The starting design is a 70-residue helical minibinder that lies against a largely helical patch of its target, a PaREP1 domain containing protein from Thermoproteaceae.

Target sequence: MPLCSKWESLITWAEKGGNSYKALEFREKLVECIVYTATEKVKKKKLDEAEELLKYGKEVAKKFNIEELNFHIALLEKEISKIRQRRAQAQTK

Starting design: SNLFLNLSEEEQDELVREIISMVREAKASGSPEIEDATMSVVAKLLDGIPDEALDRQAAKGNDVDDVIAQ

Predicted complex (target, then binder):
Amino acid sequence: MPLCSKWESLITWAEKGGNSYKALEFREKLVECIVYTATEKVKKKKLDEAEELLKYGKEVAKKFNIEELNFHIALLEKEISKIRQRRAQAQTK
Amino acid sequence: SNLFLNLSEEEQDELVREIISMVREAKASGSPEIEDATMSVVAKLLDGIPDEALDRQAAKGNDVDDVIAQ
Repeated sequence: MPLCSKWESLITWAEKGGNSYKALEFREKLVECIVYTATEKVKKKKLDEAEELLKYGKEVAKKFNIEELNFHIALLEKEISKIRQRRAQAQTK
Repeated sequence: SNLFLNLSEEEQDELVREIISMVREAKASGSPEIEDATMSVVAKLLDGIPDEALDRQAAKGNDVDDVIAQ
């Protein structure tokens, strides 16, 4: 199972049932799950895992039309790029 | 992911199986009201369950995403 997929399943269920309030609540949970998990992976320097999750996050943002998520993804991608650049510089002798 | 419960891995696995049973029974009832109430409870329980427990159960054929989509 992809990380956070339970919230996608619940959004789809709520939308099929016409319950837009529940669908909105589950979208907020999905965003929270992706952003929090990706942030933790970046803190632990698990950058490849973070990038894979952010790639999934972009698909989610497109699928569910969640522009707020793209903002958070862009910030995290900038942070990852800074960390990779520092590591590359540290490896040159 | 957030792990808020002091459940053992076995207790987490049992809870995932119970969630799947709850969803199946609610859908079998044919009542949209029962299903809505059940899914509200299921969502709160899932918020407290680590993804690793969901993955362990999915590997055994107990995929919560499949049952929700049913």

Binder helix 2 supplies most of the interface. Its Glu35 and Met39 lie against target Trp13, Ser40 hydrogen-bonds to target Lys22, Ala43 meets target Phe26, and Asp47 pairs with target Lys29. Target Lys6 is held by the backbone of binder Leu46 and Ile49 and by a salt bridge from Asp51 in helix 3. From helix 4, Asp65 and Ile68 cover the area around target Ser9. All structures and shifts in binding described here are computed, and none has been checked by measurement.

The first candidate is Met39Phe/Ser40Gln/Ala43Trp/Asp65Ile. Once these changes are introduced, the design is predicted to bind far more weakly, and it has no reliable pose. Positions 39, 40 and 43 all grow where helix 2 faces target Trp13, Lys22 and Phe26, so crowding is a plausible cause. Ile65 also cannot make the side-chain hydrogen bonds of aspartate to target Ser5 and Ser9, but no single change can be blamed. The starting design remains the parent sequence, the best so far and the base for the next candidate.

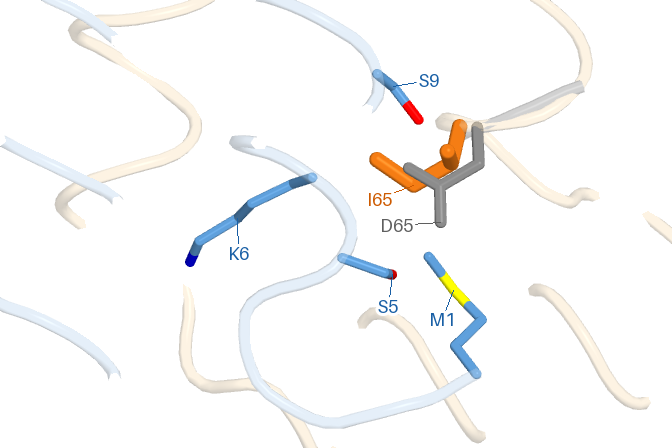
Asp65Ile laid onto the parent pose near target Met1, Ser5, Lys6 and Ser9, with the old side chain gray, the new one orange and target residues blue. In every panel, a dashed line is a polar contact in that particular model; only those that persist from model to model count as bonds in the text.

For Val23Ile, the predicted consequence for complex formation is a gain. Neither side chain at this helix 1 position keeps a steady hold on the target. Elsewhere, binder Ile49 loses its backbone hydrogen bond to target Lys6 and binder Leu54 leaves target Met1, so the contacts do not explain the gain. The extra carbon may improve packing within the binder. Ile23 enters the parent sequence.

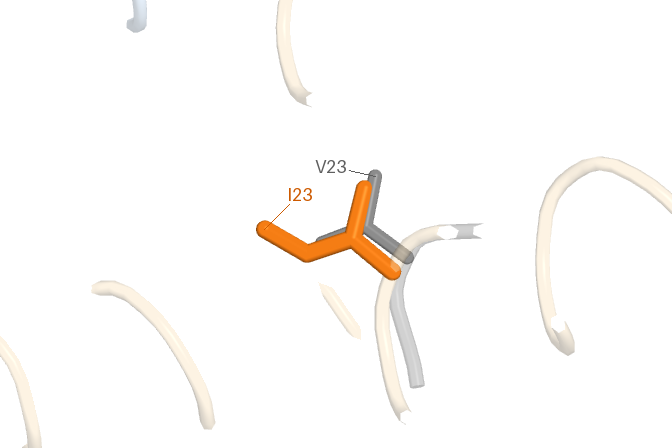
Val23Ile, with no target residue near enough to be drawn.

Under Asp51Met, predicted affinity for the target drops steeply, and the complex cannot be placed with confidence. Asp51 rests against target Leu3 and forms a salt bridge with target Lys6. Methionine could suit the leucine but offers the lysine no negative charge, which probably accounts for the loss. Asp51 stays.

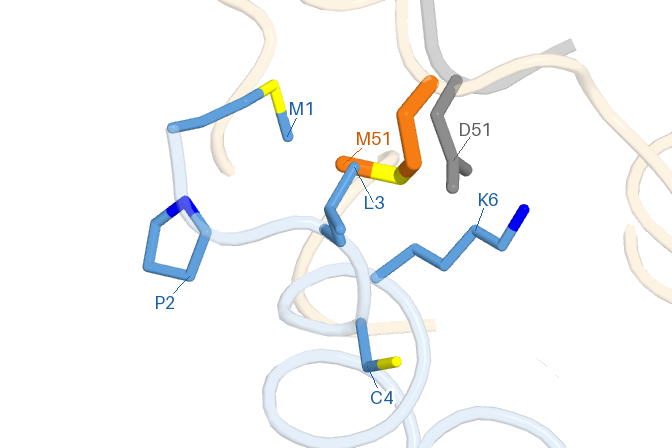
Asp51Met laid onto the parent pose beside target Met1, Pro2, Leu3, Cys4 and Lys6.

Once Glu35Gln/Leu46Phe/Asn62Ser/Asp65Ile is introduced, the design is predicted to become a tighter binder. Leu46 touches only target Lys6, whereas Phe46 keeps that contact and its backbone hydrogen bond while reaching target Trp7 and Leu10, a hydrophobic surface well suited to a ring. Gln35 hydrogen-bonds to target Trp13 and lies against it, as glutamate does. Ile65 gives up the hydrogen bonds of aspartate and rests on target Ser5, Lys6 and Ser9, while loop position 62 has no lasting contact either way.

New contacts also appear, with binder Ile23 and Lys27 closing on target Trp13 and binder Asp36 hydrogen-bonding to target Asn19. This candidate cannot divide the credit among its changes, and all four are carried forward.

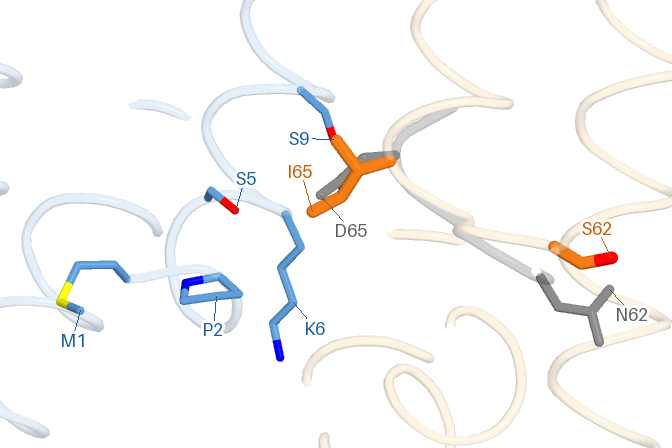
Asp65Ile and Asn62Ser with target Met1, Pro2, Ser5, Lys6 and Ser9.

The computed effect of Leu3His/Ile23Val/Gln35Glu/Phe46Leu on complex formation is a large loss. Leu46 retains only the backbone hydrogen bond to target Lys6, and Val23 no longer reaches target Trp13. Binder Lys27 and Thr38 also come away from that tryptophan, and binder Met39 from target Ala14. Glu35 keeps the contacts of glutamine, and the new His3 only grazes target Tyr36. Thinner packing around target Trp7, Leu10 and Trp13 is the likely cost. The parent sequence is unchanged.

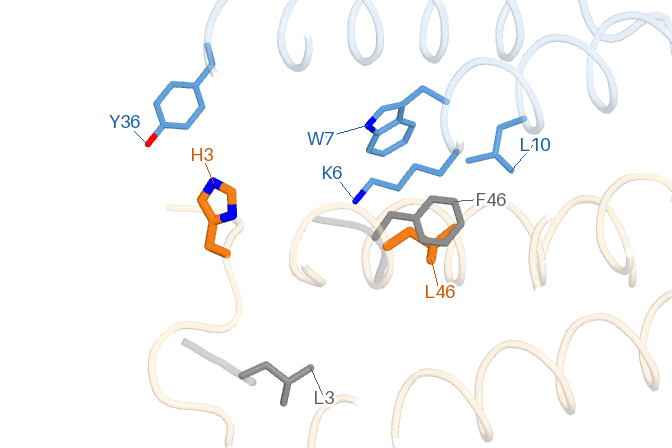
Phe46Leu and Leu3His with target Lys6, Trp7, Leu10 and Tyr36.

Under Asp36Thr/Phe46Tyr/Asp51Glu/Ile68Lys, modelled affinity falls sharply and no dependable pose emerges. In the parent, Ile68 covers target Ser9, Leu10 and Trp13, a mostly nonpolar spot where a charged lysine may fit poorly. Tyr46 adds a hydroxyl near target Trp7 and Leu10, Glu51 lengthens the partner of target Lys6, and Thr36 removes a carboxylate beside target Asn19 and Lys22. Any of these could contribute, and none is kept.

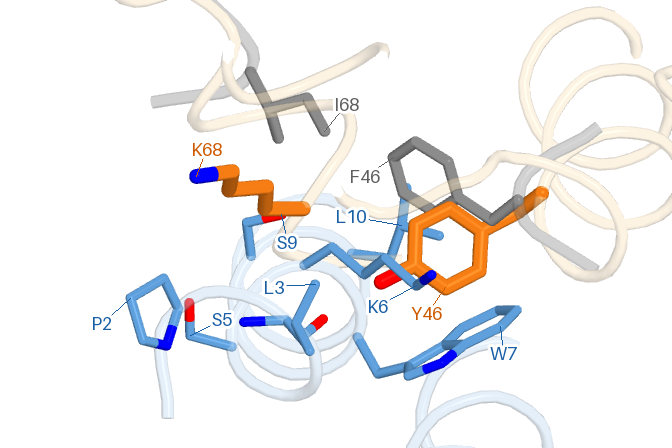
Phe46Tyr and Ile68Lys laid onto the parent pose, with target residues including Lys6, Trp7, Ser9 and Leu10.

Once Asp55Asn is introduced, the binder is expected to hold the target more tightly. Asp55, in helix 3, has no stable target contact, and Asn55 only brushes target Leu3, too little to explain the result. Removing a negative charge one turn from binder Asp51 may ease local repulsion. Asn55 joins the parent sequence.

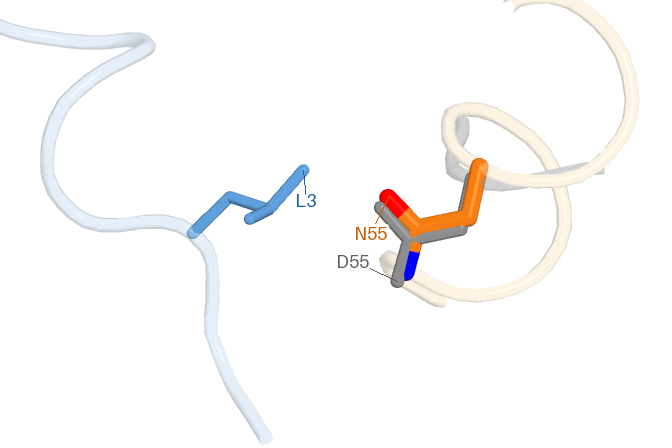
Asp55Asn beside target Leu3.

For Ser40Ala, the predicted consequence for complex formation is a large loss, leaving the binding pose uncertain. Alanine lacks only the hydroxyl of serine, which hydrogen-bonds to target Lys22 in the parent. Since alanine generally sits well in a helix, the missing polar contact is a likelier cause than damage to helix 2. Ser40 is retained.

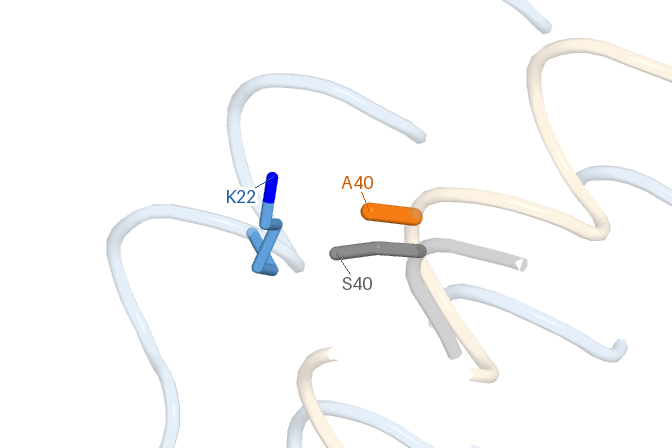
Ser40Ala beside target Lys22.

Under Asp51Ala, computed affinity goes far down, with no trustworthy placement on the target. In the current parent, Asp51 lies against target Pro2 and Leu3, hydrogen-bonds to the backbone of that leucine and pairs with target Lys6. A short nonpolar side chain fares poorly here, as the longer methionine does, which points to the carboxylate as the important feature. The parent keeps Asp51.

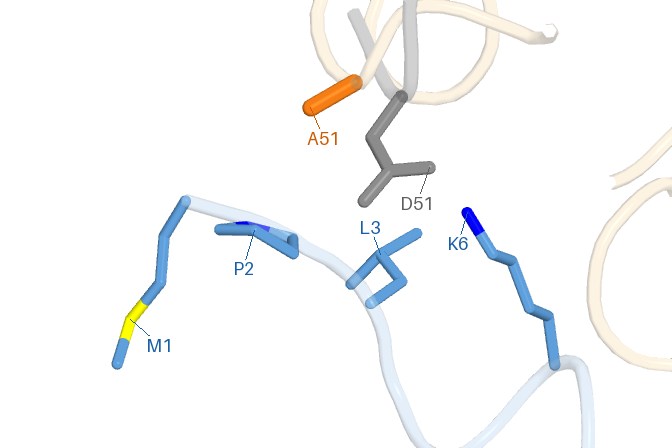
Asp51Ala laid onto the parent pose near target Met1, Pro2, Leu3 and Lys6.

Once Ala43Leu/Asp47Glu/Leu54Met/Ala69Met is introduced, the design is modelled as a much weaker binder without a settled pose. Ala43 fits against target Trp7 and Phe26, where leucine may lack room. Asp47 touches target Trp7 and pairs with target Lys29, while Leu54 and Ala69 merely skim target Lys6 and Lys16, respectively. The four effects are not separated here, and the candidate is dropped.

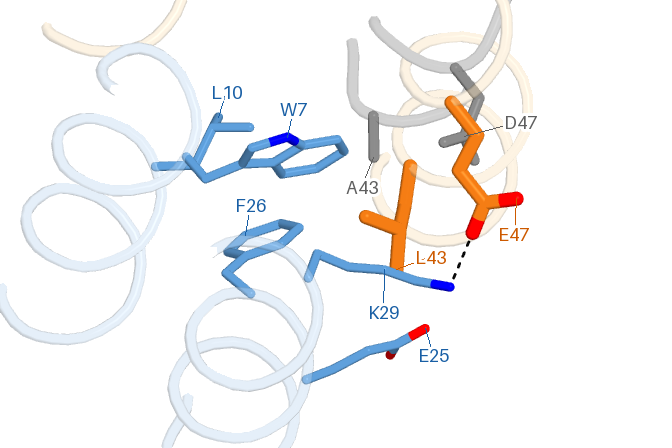
Ala43Leu and Asp47Glu with target Trp7, Leu10, Glu25, Phe26 and Lys29.

The modelled effect of Gln35Trp on complex formation is a large loss, and no convincing pose remains. Glutamine and glutamate at this position both lie against target Trp13 and hydrogen-bond to it. Tryptophan is much bulkier and has no side-chain oxygen to accept such a bond, so it may fail on both shape and chemistry. Gln35 stays.

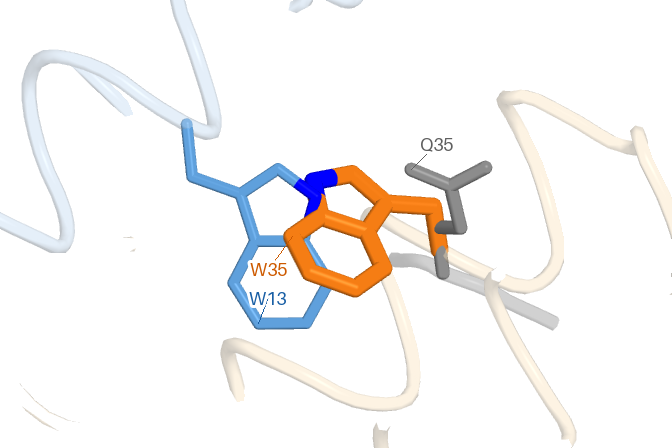
Gln35Trp laid onto the parent pose next to target Trp13.

Under Ile23Leu/Thr38Ile/Ser40Asp/Ile68Phe, predicted affinity goes down heavily and the pose is unresolved. Binder Ile23, Thr38 and Ile68 all touch target Trp13, so reshaping them together may spoil the fit around its ring. Asp40 could in principle pair with target Lys22 in place of the serine hydrogen bond, but any such benefit does not rescue the combination. The parent sequence stands.

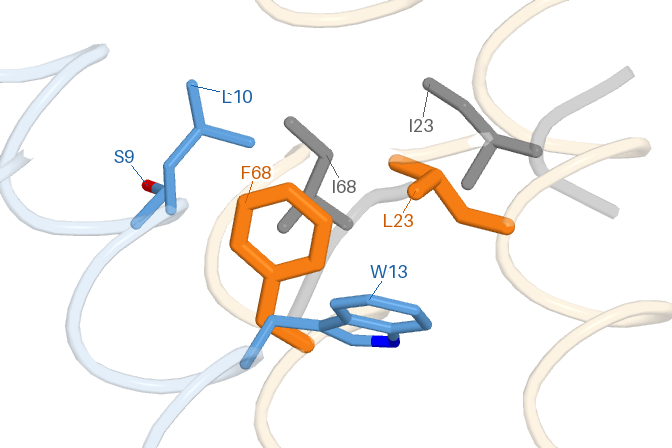
Ile68Phe and Ile23Leu with target Ser9, Leu10 and Trp13.

Once Phe46Leu is introduced alone, the design is predicted to become a weaker binder. The backbone hydrogen bond to target Lys6 survives, but the packing against target Lys6, Trp7 and Leu10 is gone. Along helix 2, binder Thr38, Val42 and Ala43 also lose touch with target Trp13, Leu10 and Trp7, respectively. This isolates a contribution from the phenyl ring, which appears both to cover the patch and to help seat the helix. Phe46 is kept.

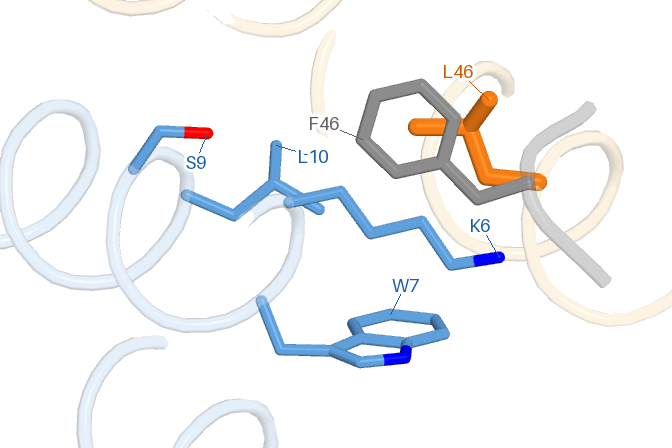
Phe46Leu with target Lys6, Trp7, Ser9 and Leu10.

For Ile65Leu, the prediction for complex formation is essentially no difference. Ile65 rests on target Lys6 in the current parent, and Leu65 keeps that contact while also reaching target Leu3. The site seems to accept either branched shape, and the added contact brings no clear benefit. Ile65 remains.

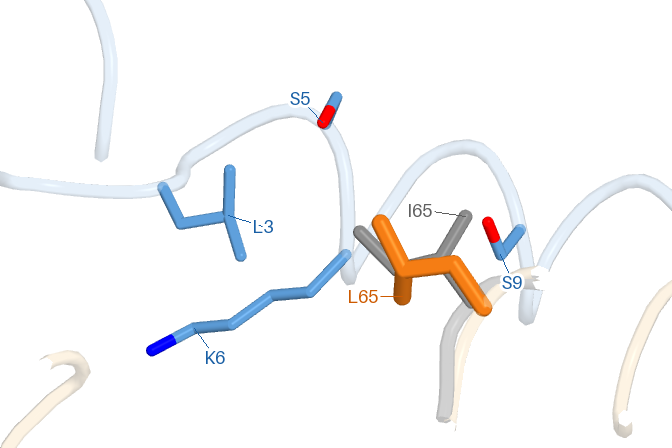
Ile65Leu with target Leu3, Ser5, Lys6 and Ser9.

Under Asp47Glu, computed affinity holds about steady. Both acids lie against target Trp7 and form a salt bridge with target Lys29, whose flexible side chain probably absorbs the extra length. This change alone therefore does not account for the loss with Ala43Leu/Asp47Glu/Leu54Met/Ala69Met. The parent keeps Asp47.

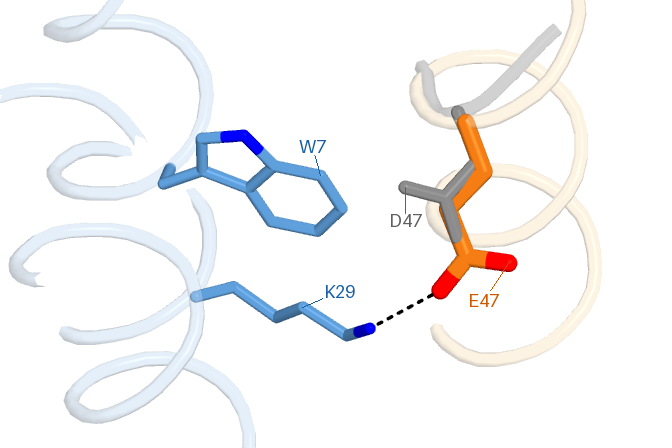
Asp47Glu with target Trp7 and Lys29.

Once Gln35Tyr/Thr38Tyr/Asp51Phe/Ile68Thr is introduced, the design is expected to bind far more weakly, and it finds no reliable pose. Two large rings replace smaller side chains against target Trp13, and Thr68 offers less nonpolar surface to target Leu10 and Trp13. Phe51 removes the charge that pairs with target Lys6. Given the single changes at position 51, that might be enough by itself, though the others may add to it. The candidate is set aside.

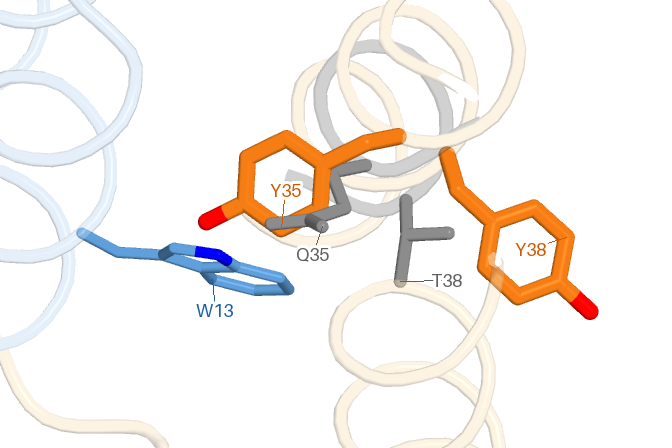
Thr38Tyr and Gln35Tyr laid onto the parent pose around target Trp13.

The best design overall is the parent sequence carrying Val23Ile/Glu35Gln/Leu46Phe/Asp55Asn/Asn62Ser/Asp65Ile. It is predicted to bind far better than the starting design, and its interface is modelled with confidence.

Final design: SNLFLNLSEEEQDELVREIISMIREAKASGSPEIQDATMSVVAKLFDGIPDEALNRQAAKGSDVIDVIAQ

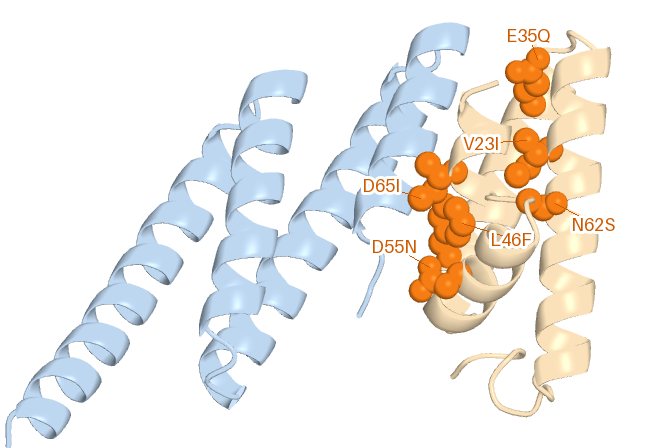
The whole final complex, with the target pale blue, the binder pale orange and the side chains that differ from the start as orange spheres.

The predictions favor a binder that covers the hydrophobic surface of target Trp7, Leu10, Trp13 and Phe26 and meets the nearby lysines with polar partners. On the binder, position 46 does better with phenylalanine than leucine, while Met39, Val42 and the small Ala43 continue the packing along helix 2. Binder Ile23, Lys27, Thr38 and Ile68 surround target Trp13, together with a slim hydrogen-bonding side chain such as glutamine at 35. The clearest polar preferences are Asp51, for target Lys6 and the backbone of target Leu3, and Ser40, for target Lys22. Either acid serves at binder position 47, either isoleucine or leucine serves at 65, and asparagine is favored over aspartate at 55.

The predictions disfavor nonpolar replacements at 51, removal of the hydroxyl at 40 and tryptophan at 35. Larger side chains at 38 and 43 and replacements for Ile68 also look risky, although these appear only alongside other changes.